# Antibody variants against an ArsR/SmtB family transcription factor

The target is a metalloregulator ArsR/SmtB family transcription factor from Pseudomonadota.

Target sequence: MATRAQQREQSAADALAALGNRTRLRVFKLLVRAGPQGTNIGTIQRLLGVPATTLGHHLGTLAAAGLVSQDRRGREVICTANFKAIGEVLAYVKEECCAGVTFDEGSRAA

Starting antibody Fv: VH: QVQLVQSGAEVKKPGASVKVSCKAFGYTFTSHAMHWVRQAPGQGLEWVGWIFIDYGFINYAQKFQGRVTMTRDTSISTAYMELSRLRSDDTAVYYCARDYFGGSGLDIWGQGTMVTVSS VL: DIQMTQSPSSVSASVGDRVTIACRASESIRNKLNWYQQRPGKAPQLLIYAASNLESGVPSRFSGSGSGTDFTLTINSLQPEDFATYYCQQIYGKTSTFGGGTKLEIK

Folding the sequences together gives this model.
């Protein structure tokens, strides 16, 4: 049974793996630029020149990692970036920057 | 130890504003979102909104849109919630709560701040 | 906003009983459902996150289950300290929502 810290680590790993593809990174960055309103799948496809089946795969991978949500709005599907999720991943990666590797358990000599 | 300490109780008249503070201790303040949740006397929990501390991204419950503002000052590890145009039904205890990471729950809560709105 | 319907609104039970509390979402929230316990006069405390994971320090008599729209919190072998109000919370959408709460009274 995974602890909350282990689940946080796993979530960050999954997100980074999902972004570790040039096309998925471009899709995600487009959604970041689109902001909280997002944009429809057709617009993503047109702006990035990605075939429909390929884009569907990439959006699925990003969604499985919690980085993108897809919401049906009438006849179109709106994709949005999860700004909280990416912020949390980046924070995880940069936390404790430059703290050293000596395991400061004893550094607080009182 | 990890904790959230909120400002003291407030008594306000209808039409005024209130600003509640929430100071974080013992964790990296900028790595998390902070939620605000209120509870009217004898009532259930009502979610007000969240702010992701580092970037300042915000979402409010629809009910509070236009009346609530969430901010933070990272230099003193403090989050704020301001509610304007107060009404008597805004009388409640207001809590801040840390979101450890998305979807994993609000694991640390402040002690609550009573806001009383009376004429 | 996603609506959360919690039932029952109150329940009366004896020490040693098994109690089940239900929470239903107006649309699928996958497993993004948390449970909280609130004792009188205190801030809520996280019990269960992601539908079924026990928070550190929570007794094993508490368990959560469900996914999608229907979720349950179960308390096995009820103890006197378990009398409190319980809330579910969805944290799936851009906004979050709490259920209306369930007050658990010990006979």

Every structure and binding outcome described here is predicted by computation, and none has been measured.

## CDR-L3 and the tip of CDR-H3

The first variant, L:p.Lys94Asn, is predicted to strengthen binding. (H: and L: mark the antibody's heavy and light chains, each numbered sequentially; target residues have no prefix.) In CDR-L3, the lysine hydrogen-bonds to the backbone of Pro36, whereas the asparagine bonds to the backbone of Ala81 and Phe83. Its short amide can both donate and accept hydrogen bonds, which probably suits this stretch of main chain. Elsewhere, H:Phe101 gains contact with Ser11 and L:Tyr92 with Ser69, although L:Glu27 approaches the similarly charged Asp71. This variant becomes the parent, the best design so far, on which the next is built and against which it is judged.

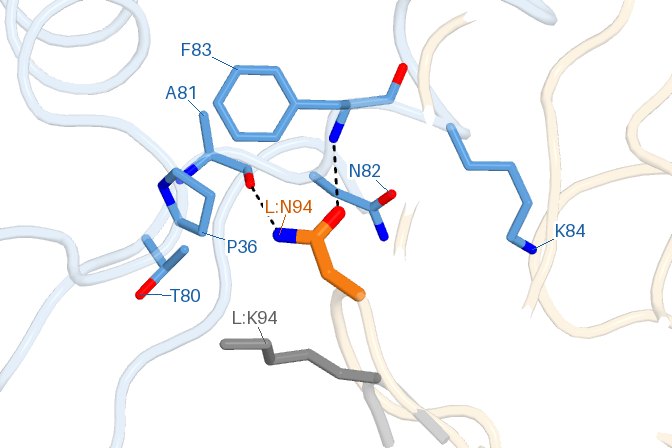
L:p.Lys94Asn, with the old side chain in gray, the new one in orange, and target residues including Pro36, Ala81 and Phe83 in blue. The close-ups each come from a single predicted structure, whose polar contacts are dashed; the discussion ignores those that don't recur across predictions.

Together, H:p.Phe101Gly and L:p.Gly93Met are expected to help. In CDR-H3, the phenylalanine lies against Gln7, Arg8 and Ser11, while the glycine only grazes Glu88. In CDR-L3, a glycine that merely brushes Ser69 and Asn82 gives way to a methionine that packs against both and against Val68. L:Tyr49 loses a hydrogen bond to Gln7, and L:Tyr92 loses its contacts with Ser69 and the Gln70 backbone. The methionine's packing may outweigh these losses, but the two replacements cannot be credited separately. Both are carried forward.

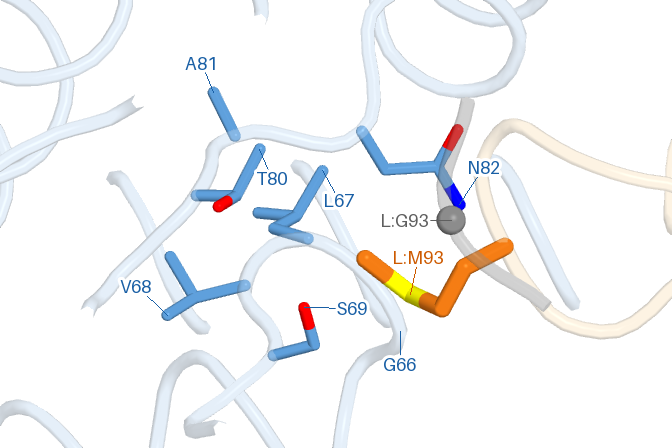
L:p.Gly93Met beside target residues Val68, Ser69 and Asn82.

H:p.Ser104Leu, in CDR-H3, leaves predicted binding about the same. The serine rests against Arg4; the leucine also reaches Gln7 and Arg8, and H:Arg98 no longer sits near the positive charge of Arg4. These changes look favorable, so the contacts do not explain the lack of benefit. The parent keeps its serine.

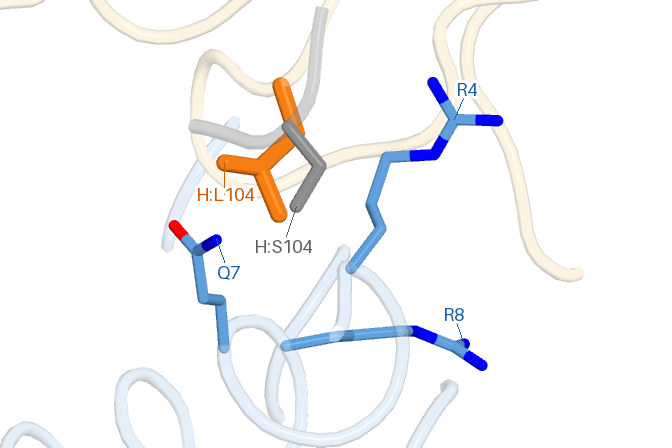
H:p.Ser104Leu with target residues Arg4, Gln7 and Arg8.

## CDR-L2 and CDR-H2

No appreciable change in binding is expected from L:p.Ser52Val. Neither serine nor valine makes a lasting contact with the target from this CDR-L2 position, so exchanging a hydroxyl for a nonpolar branch presumably matters little. The replacement is set aside.

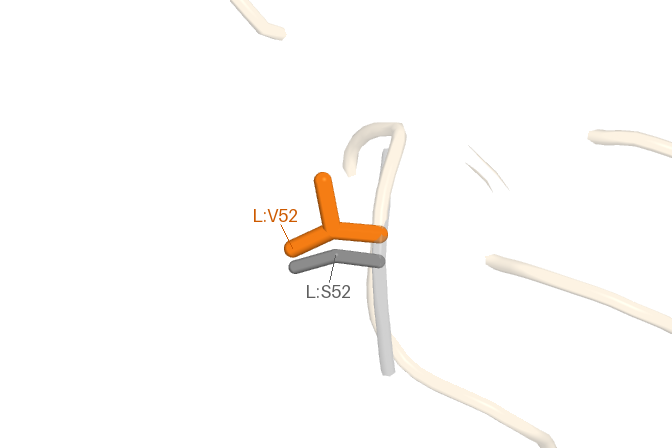
L:p.Ser52Val, with no target residue near enough to be drawn.

H:p.Phe52Asn is predicted to weaken binding greatly. The parent's CDR-H2 phenylalanine lies on a target helix at Gly87 and Glu88. Glycine has no side chain, so it leaves a patch of helix that a flat ring can cover, and a small polar amide is probably a poor substitute. The variant cannot be placed reliably on the target, which leaves its own contacts unknown. Phenylalanine stays.

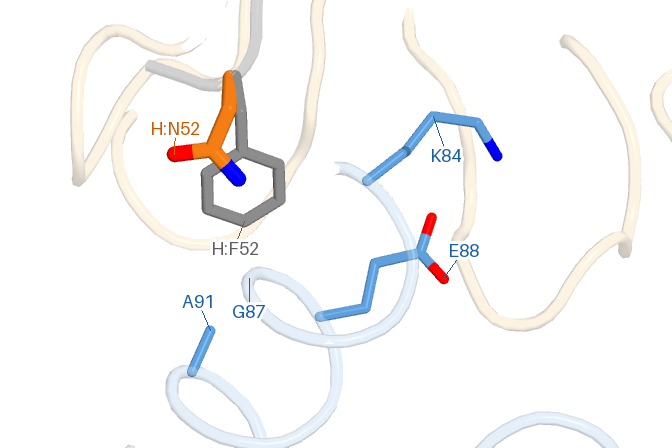
H:p.Phe52Asn, overlaid on the parent's pose, with target residues Lys84, Gly87, Glu88 and Ala91.

The combination of H:p.Tyr55Phe and H:p.Tyr100Asn is expected to hurt. In CDR-H2, the tyrosine only skims Leu90, while the phenylalanine settles against Gly87 and Leu90. In CDR-H3, H:Tyr100 lies against Arg4 and Arg8, but the asparagine retains only Arg4. Aromatic rings pair well with arginine's flat, charged end, so losing the Arg8 contact is a plausible cause, though neither replacement is tested alone. Neither is kept.

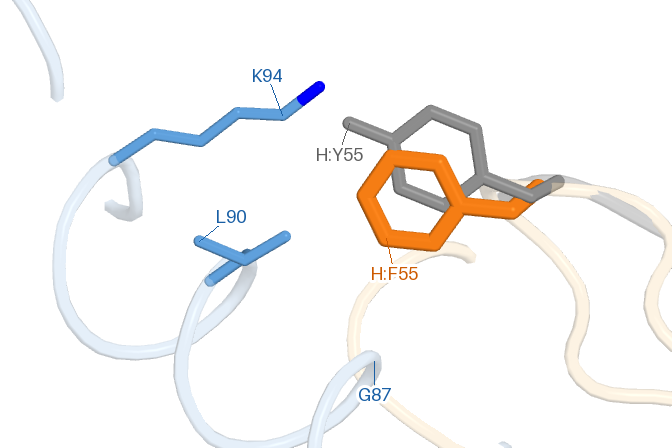
H:p.Tyr55Phe near target residues Gly87, Leu90 and Lys94.

## CDR-L1 and the CDR3 loops

With L:p.Arg30Tyr, binding is predicted to stay much as it is. The CDR-L1 arginine hydrogen-bonds to the backbone of Ala63 and Ala64, whereas the tyrosine makes only glancing contact with Ala63. Meanwhile, H:Tyr100 picks up Ala5, and L:Tyr49 bonds to the backbone of Thr3. These gains may offset the loss. The parent is unchanged.

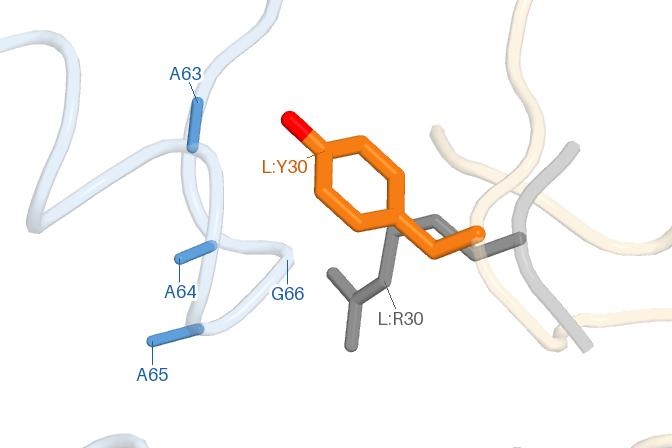
L:p.Arg30Tyr beside the target segment from Ala63 to Gly66.

Pairing H:p.Tyr100Met with L:p.Tyr92Gly is expected to hurt severely. The methionine holds on to Arg4 but not Arg8. In CDR-L3, the tyrosine has only a faint contact with Asn82, and the glycine a faint one with Lys84. The effects spread, however: L:Asn94 loses its bonds to the backbone of Ala81 and Phe83, and H:Ser104 stops packing against Arg4, although L:Met93 gains Gly66. L:Tyr92 may support a loop shape that flexible glycine cannot hold, but the heavy-chain replacement could also be responsible. Both are dropped.

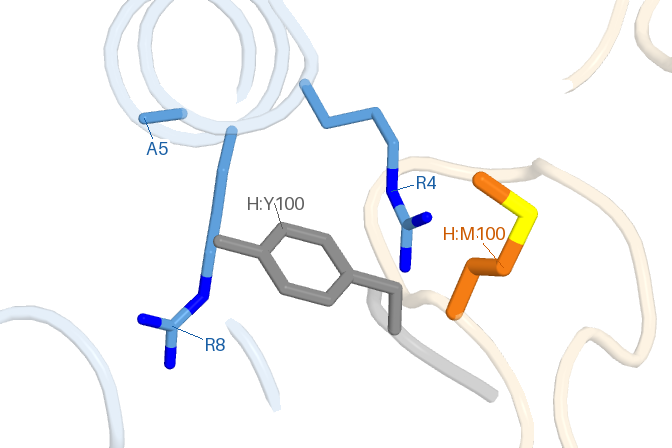
H:p.Tyr100Met with target residues Arg4, Ala5 and Arg8.

A variant carrying H:p.Ser104Asn and L:p.Arg30Thr is predicted to weaken binding sharply. In the parent, the serine touches Arg4 and the arginine bonds to the backbone of Ala63 and Ala64. The variant yields no trustworthy arrangement of the complex, so there are no new contacts to compare. Threonine may be too short to reach that backbone, yet tyrosine gives up the same bonds without penalty, so their loss is not a sufficient explanation. Neither replacement goes forward.

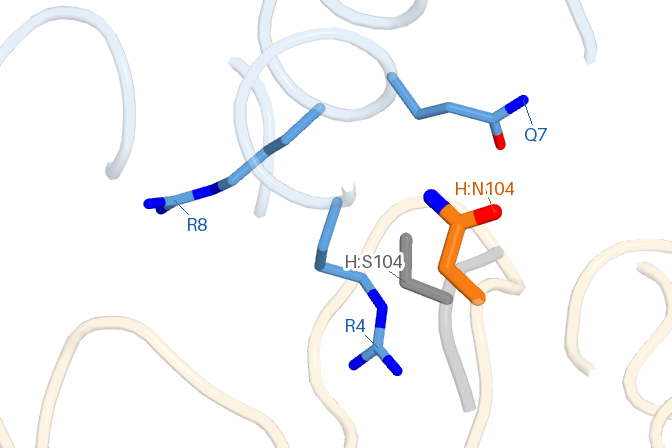
H:p.Ser104Asn with target residues Arg4, Gln7 and Arg8.

## Around the target's N-terminal helix, Lys84 and Glu88

L:p.Tyr49Leu is expected neither to help nor to hurt. At this framework position, both side chains lie against Arg4 and Gln7, which suggests that the contact does not require an aromatic ring. The parent retains tyrosine.

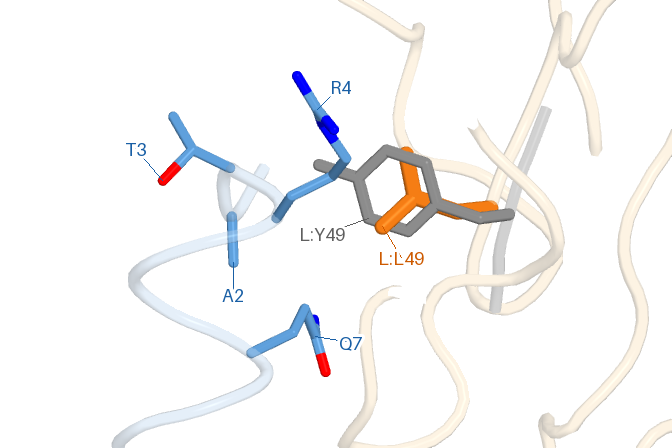
L:p.Tyr49Leu near target residues Ala2, Thr3, Arg4 and Gln7.

Predicted binding is essentially unchanged by L:p.Asn53Glu. The CDR-L2 asparagine brushes Met1 and Ala2, and the glutamate adds only a light touch on Gln7. Its negative charge forms no salt bridge, which may be why it brings nothing. It is not adopted.

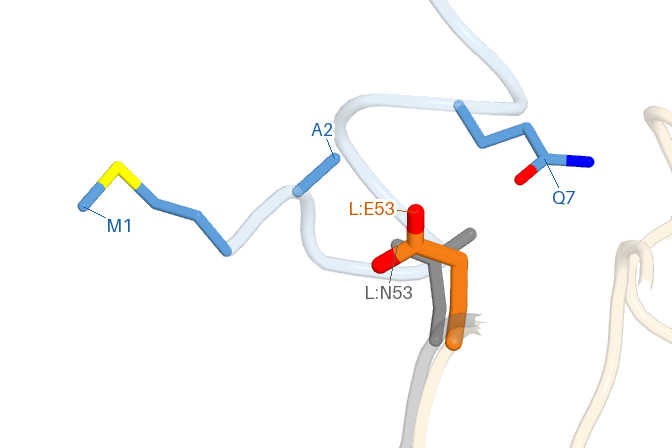
L:p.Asn53Glu beside target residues Met1, Ala2 and Gln7.

L:p.Ile91Leu, in CDR-L3, is predicted to be neutral. Moving the side chain's branch point turns a marginal contact with Lys84 into closer packing. The heavy chain already engages this lysine through H:Ala33, H:Trp50 and H:Asp99, so there may be little left to gain. Isoleucine remains.

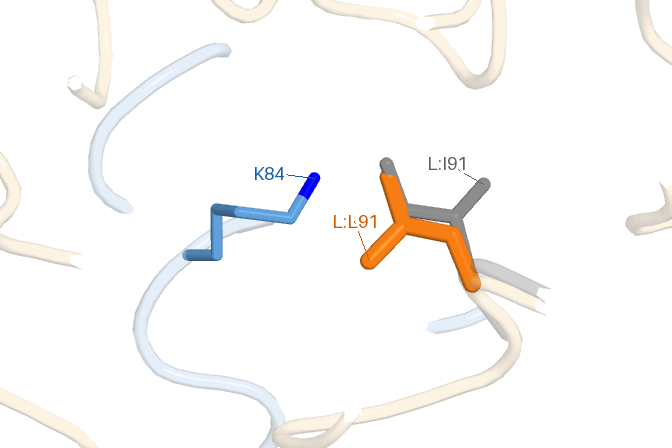
L:p.Ile91Leu next to target residue Lys84.

H:p.Gly102Phe is predicted to strengthen binding. The CDR-H3 glycine uses its backbone to hydrogen-bond with Ser11 and Glu88. Phenylalanine preserves the bond to Glu88 and fits its ring against Arg8, Ser11 and Ala12 on one helix and Glu88 and Val89 on another. Filling this partly nonpolar space between helices is the likely benefit. Nearby, H:Ser104 and H:Asp107 stop packing against Arg4, and H:Arg98 is no longer close to that residue's like charge. This variant becomes the parent.

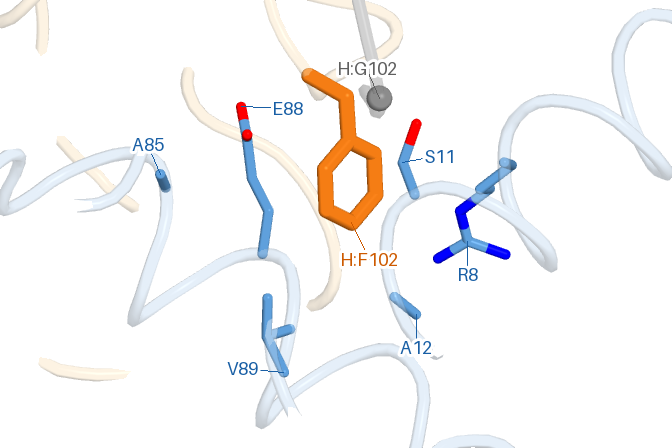
H:p.Gly102Phe among target residues Arg8, Ser11, Ala12, Glu88 and Val89.

L:p.Tyr49Gln makes little difference to expected binding. The framework tyrosine's packing against Arg4 is exchanged for a hydrogen bond from glutamine to Gln7, apparently an even trade. Taken with the leucine result, this points to a tolerant position. Tyrosine is kept.

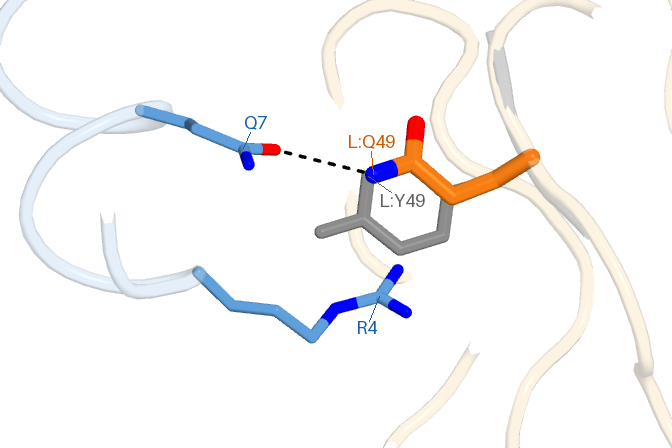
L:p.Tyr49Gln with target residues Arg4 and Gln7.

## The CDR3 loops at Ser69 and Arg4

L:p.Met93Tyr is expected to hurt. Methionine spans Val68, Ser69 and Asn82, but tyrosine packs only against Ser69, and a new hydrogen bond from the L:Tyr92 backbone to Asn82 does not appear to compensate. A flexible chain probably follows this surface better than a rigid ring does. The parent keeps methionine.

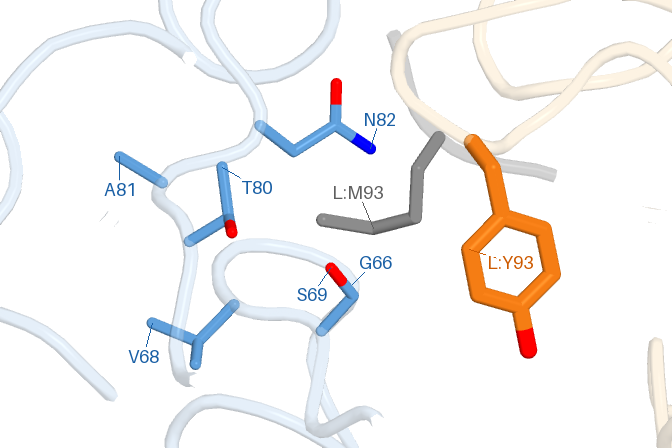
L:p.Met93Tyr beside target residues Val68, Ser69 and Asn82.

Made on the current parent, H:p.Ser104Leu is predicted to strengthen binding. Here the serine meets Arg4 through a backbone hydrogen bond. Leucine instead lies along Arg4, Gln7 and Arg8, whose side chains offer nonpolar stems, and H:Asp107 regains its packing against Arg4. The parent on which this replacement is neutral differs only in lacking H:Phe102, so the benefit appears to depend on that ring, perhaps because it changes how the loop sits against the helix. The leucine is kept.

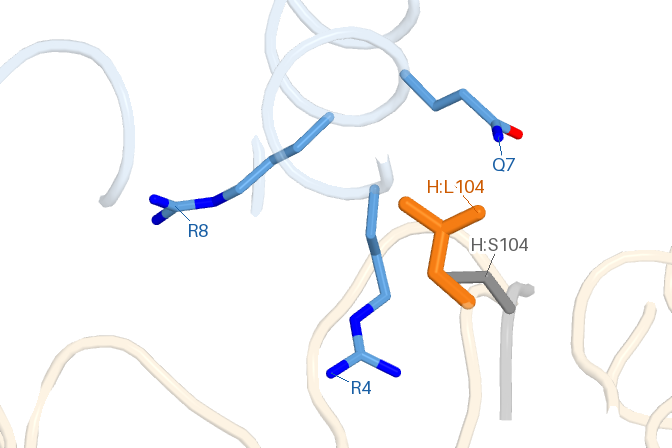
H:p.Ser104Leu against target residues Arg4, Gln7 and Arg8.

## The whole interface

The best design overall combines H:p.Phe101Gly, H:p.Gly102Phe, H:p.Ser104Leu, L:p.Gly93Met and L:p.Lys94Asn. It is predicted to bind far better than the starting antibody, and its interface is modelled with confidence.

Final sequence: VH: QVQLVQSGAEVKKPGASVKVSCKAFGYTFTSHAMHWVRQAPGQGLEWVGWIFIDYGFINYAQKFQGRVTMTRDTSISTAYMELSRLRSDDTAVYYCARDYGFGLGLDIWGQGTMVTVSS VL: DIQMTQSPSSVSASVGDRVTIACRASESIRNKLNWYQQRPGKAPQLLIYAASNLESGVPSRFSGSGSGTDFTLTINSLQPEDFATYYCQQIYMNTSTFGGGTKLEIK

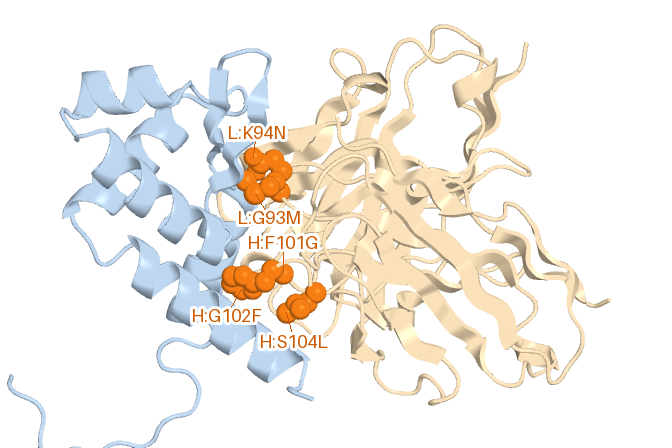
The final complex, with the target in pale blue, the antibody in pale orange, and side chains that differ from the start as orange spheres.

The predictions favor a binder that covers both the target's N-terminal helix and the helix around Glu88. In CDR-H3, this means a large nonpolar ring between the helices, H:Phe102, accompanied by the aliphatic H:Leu104. An aromatic H:Tyr100 against Arg4 and Arg8 also seems preferred, although it is only ever replaced alongside another residue. In CDR-H2, the ring of H:Phe52 over Gly87 and Glu88 is strongly favored over asparagine. Acidic side chains meet the target's positive charges: H:Asp107 and L:Glu55 pair with Arg4, H:Asp99 with Lys84, and H:Asp54 with Lys94. These salt bridges appear in both the starting and final models, but no variant tests them.

In CDR-L3, the predictions favor the flexible, nonpolar L:Met93 across Val68, Ser69 and Asn82, and the short amide of L:Asn94 at the backbone of Ala81 and Phe83. The single replacements tried at L:Arg30, L:Tyr49, L:Ser52, L:Asn53 and L:Ile91 offer no expected gain. The changes to avoid, on this computed evidence, are a small polar residue in place of H:Phe52, a rigid ring in place of L:Met93, the paired replacements that remove H:Tyr100 (especially with glycine in place of L:Tyr92), and H:Asn104 combined with L:Thr30.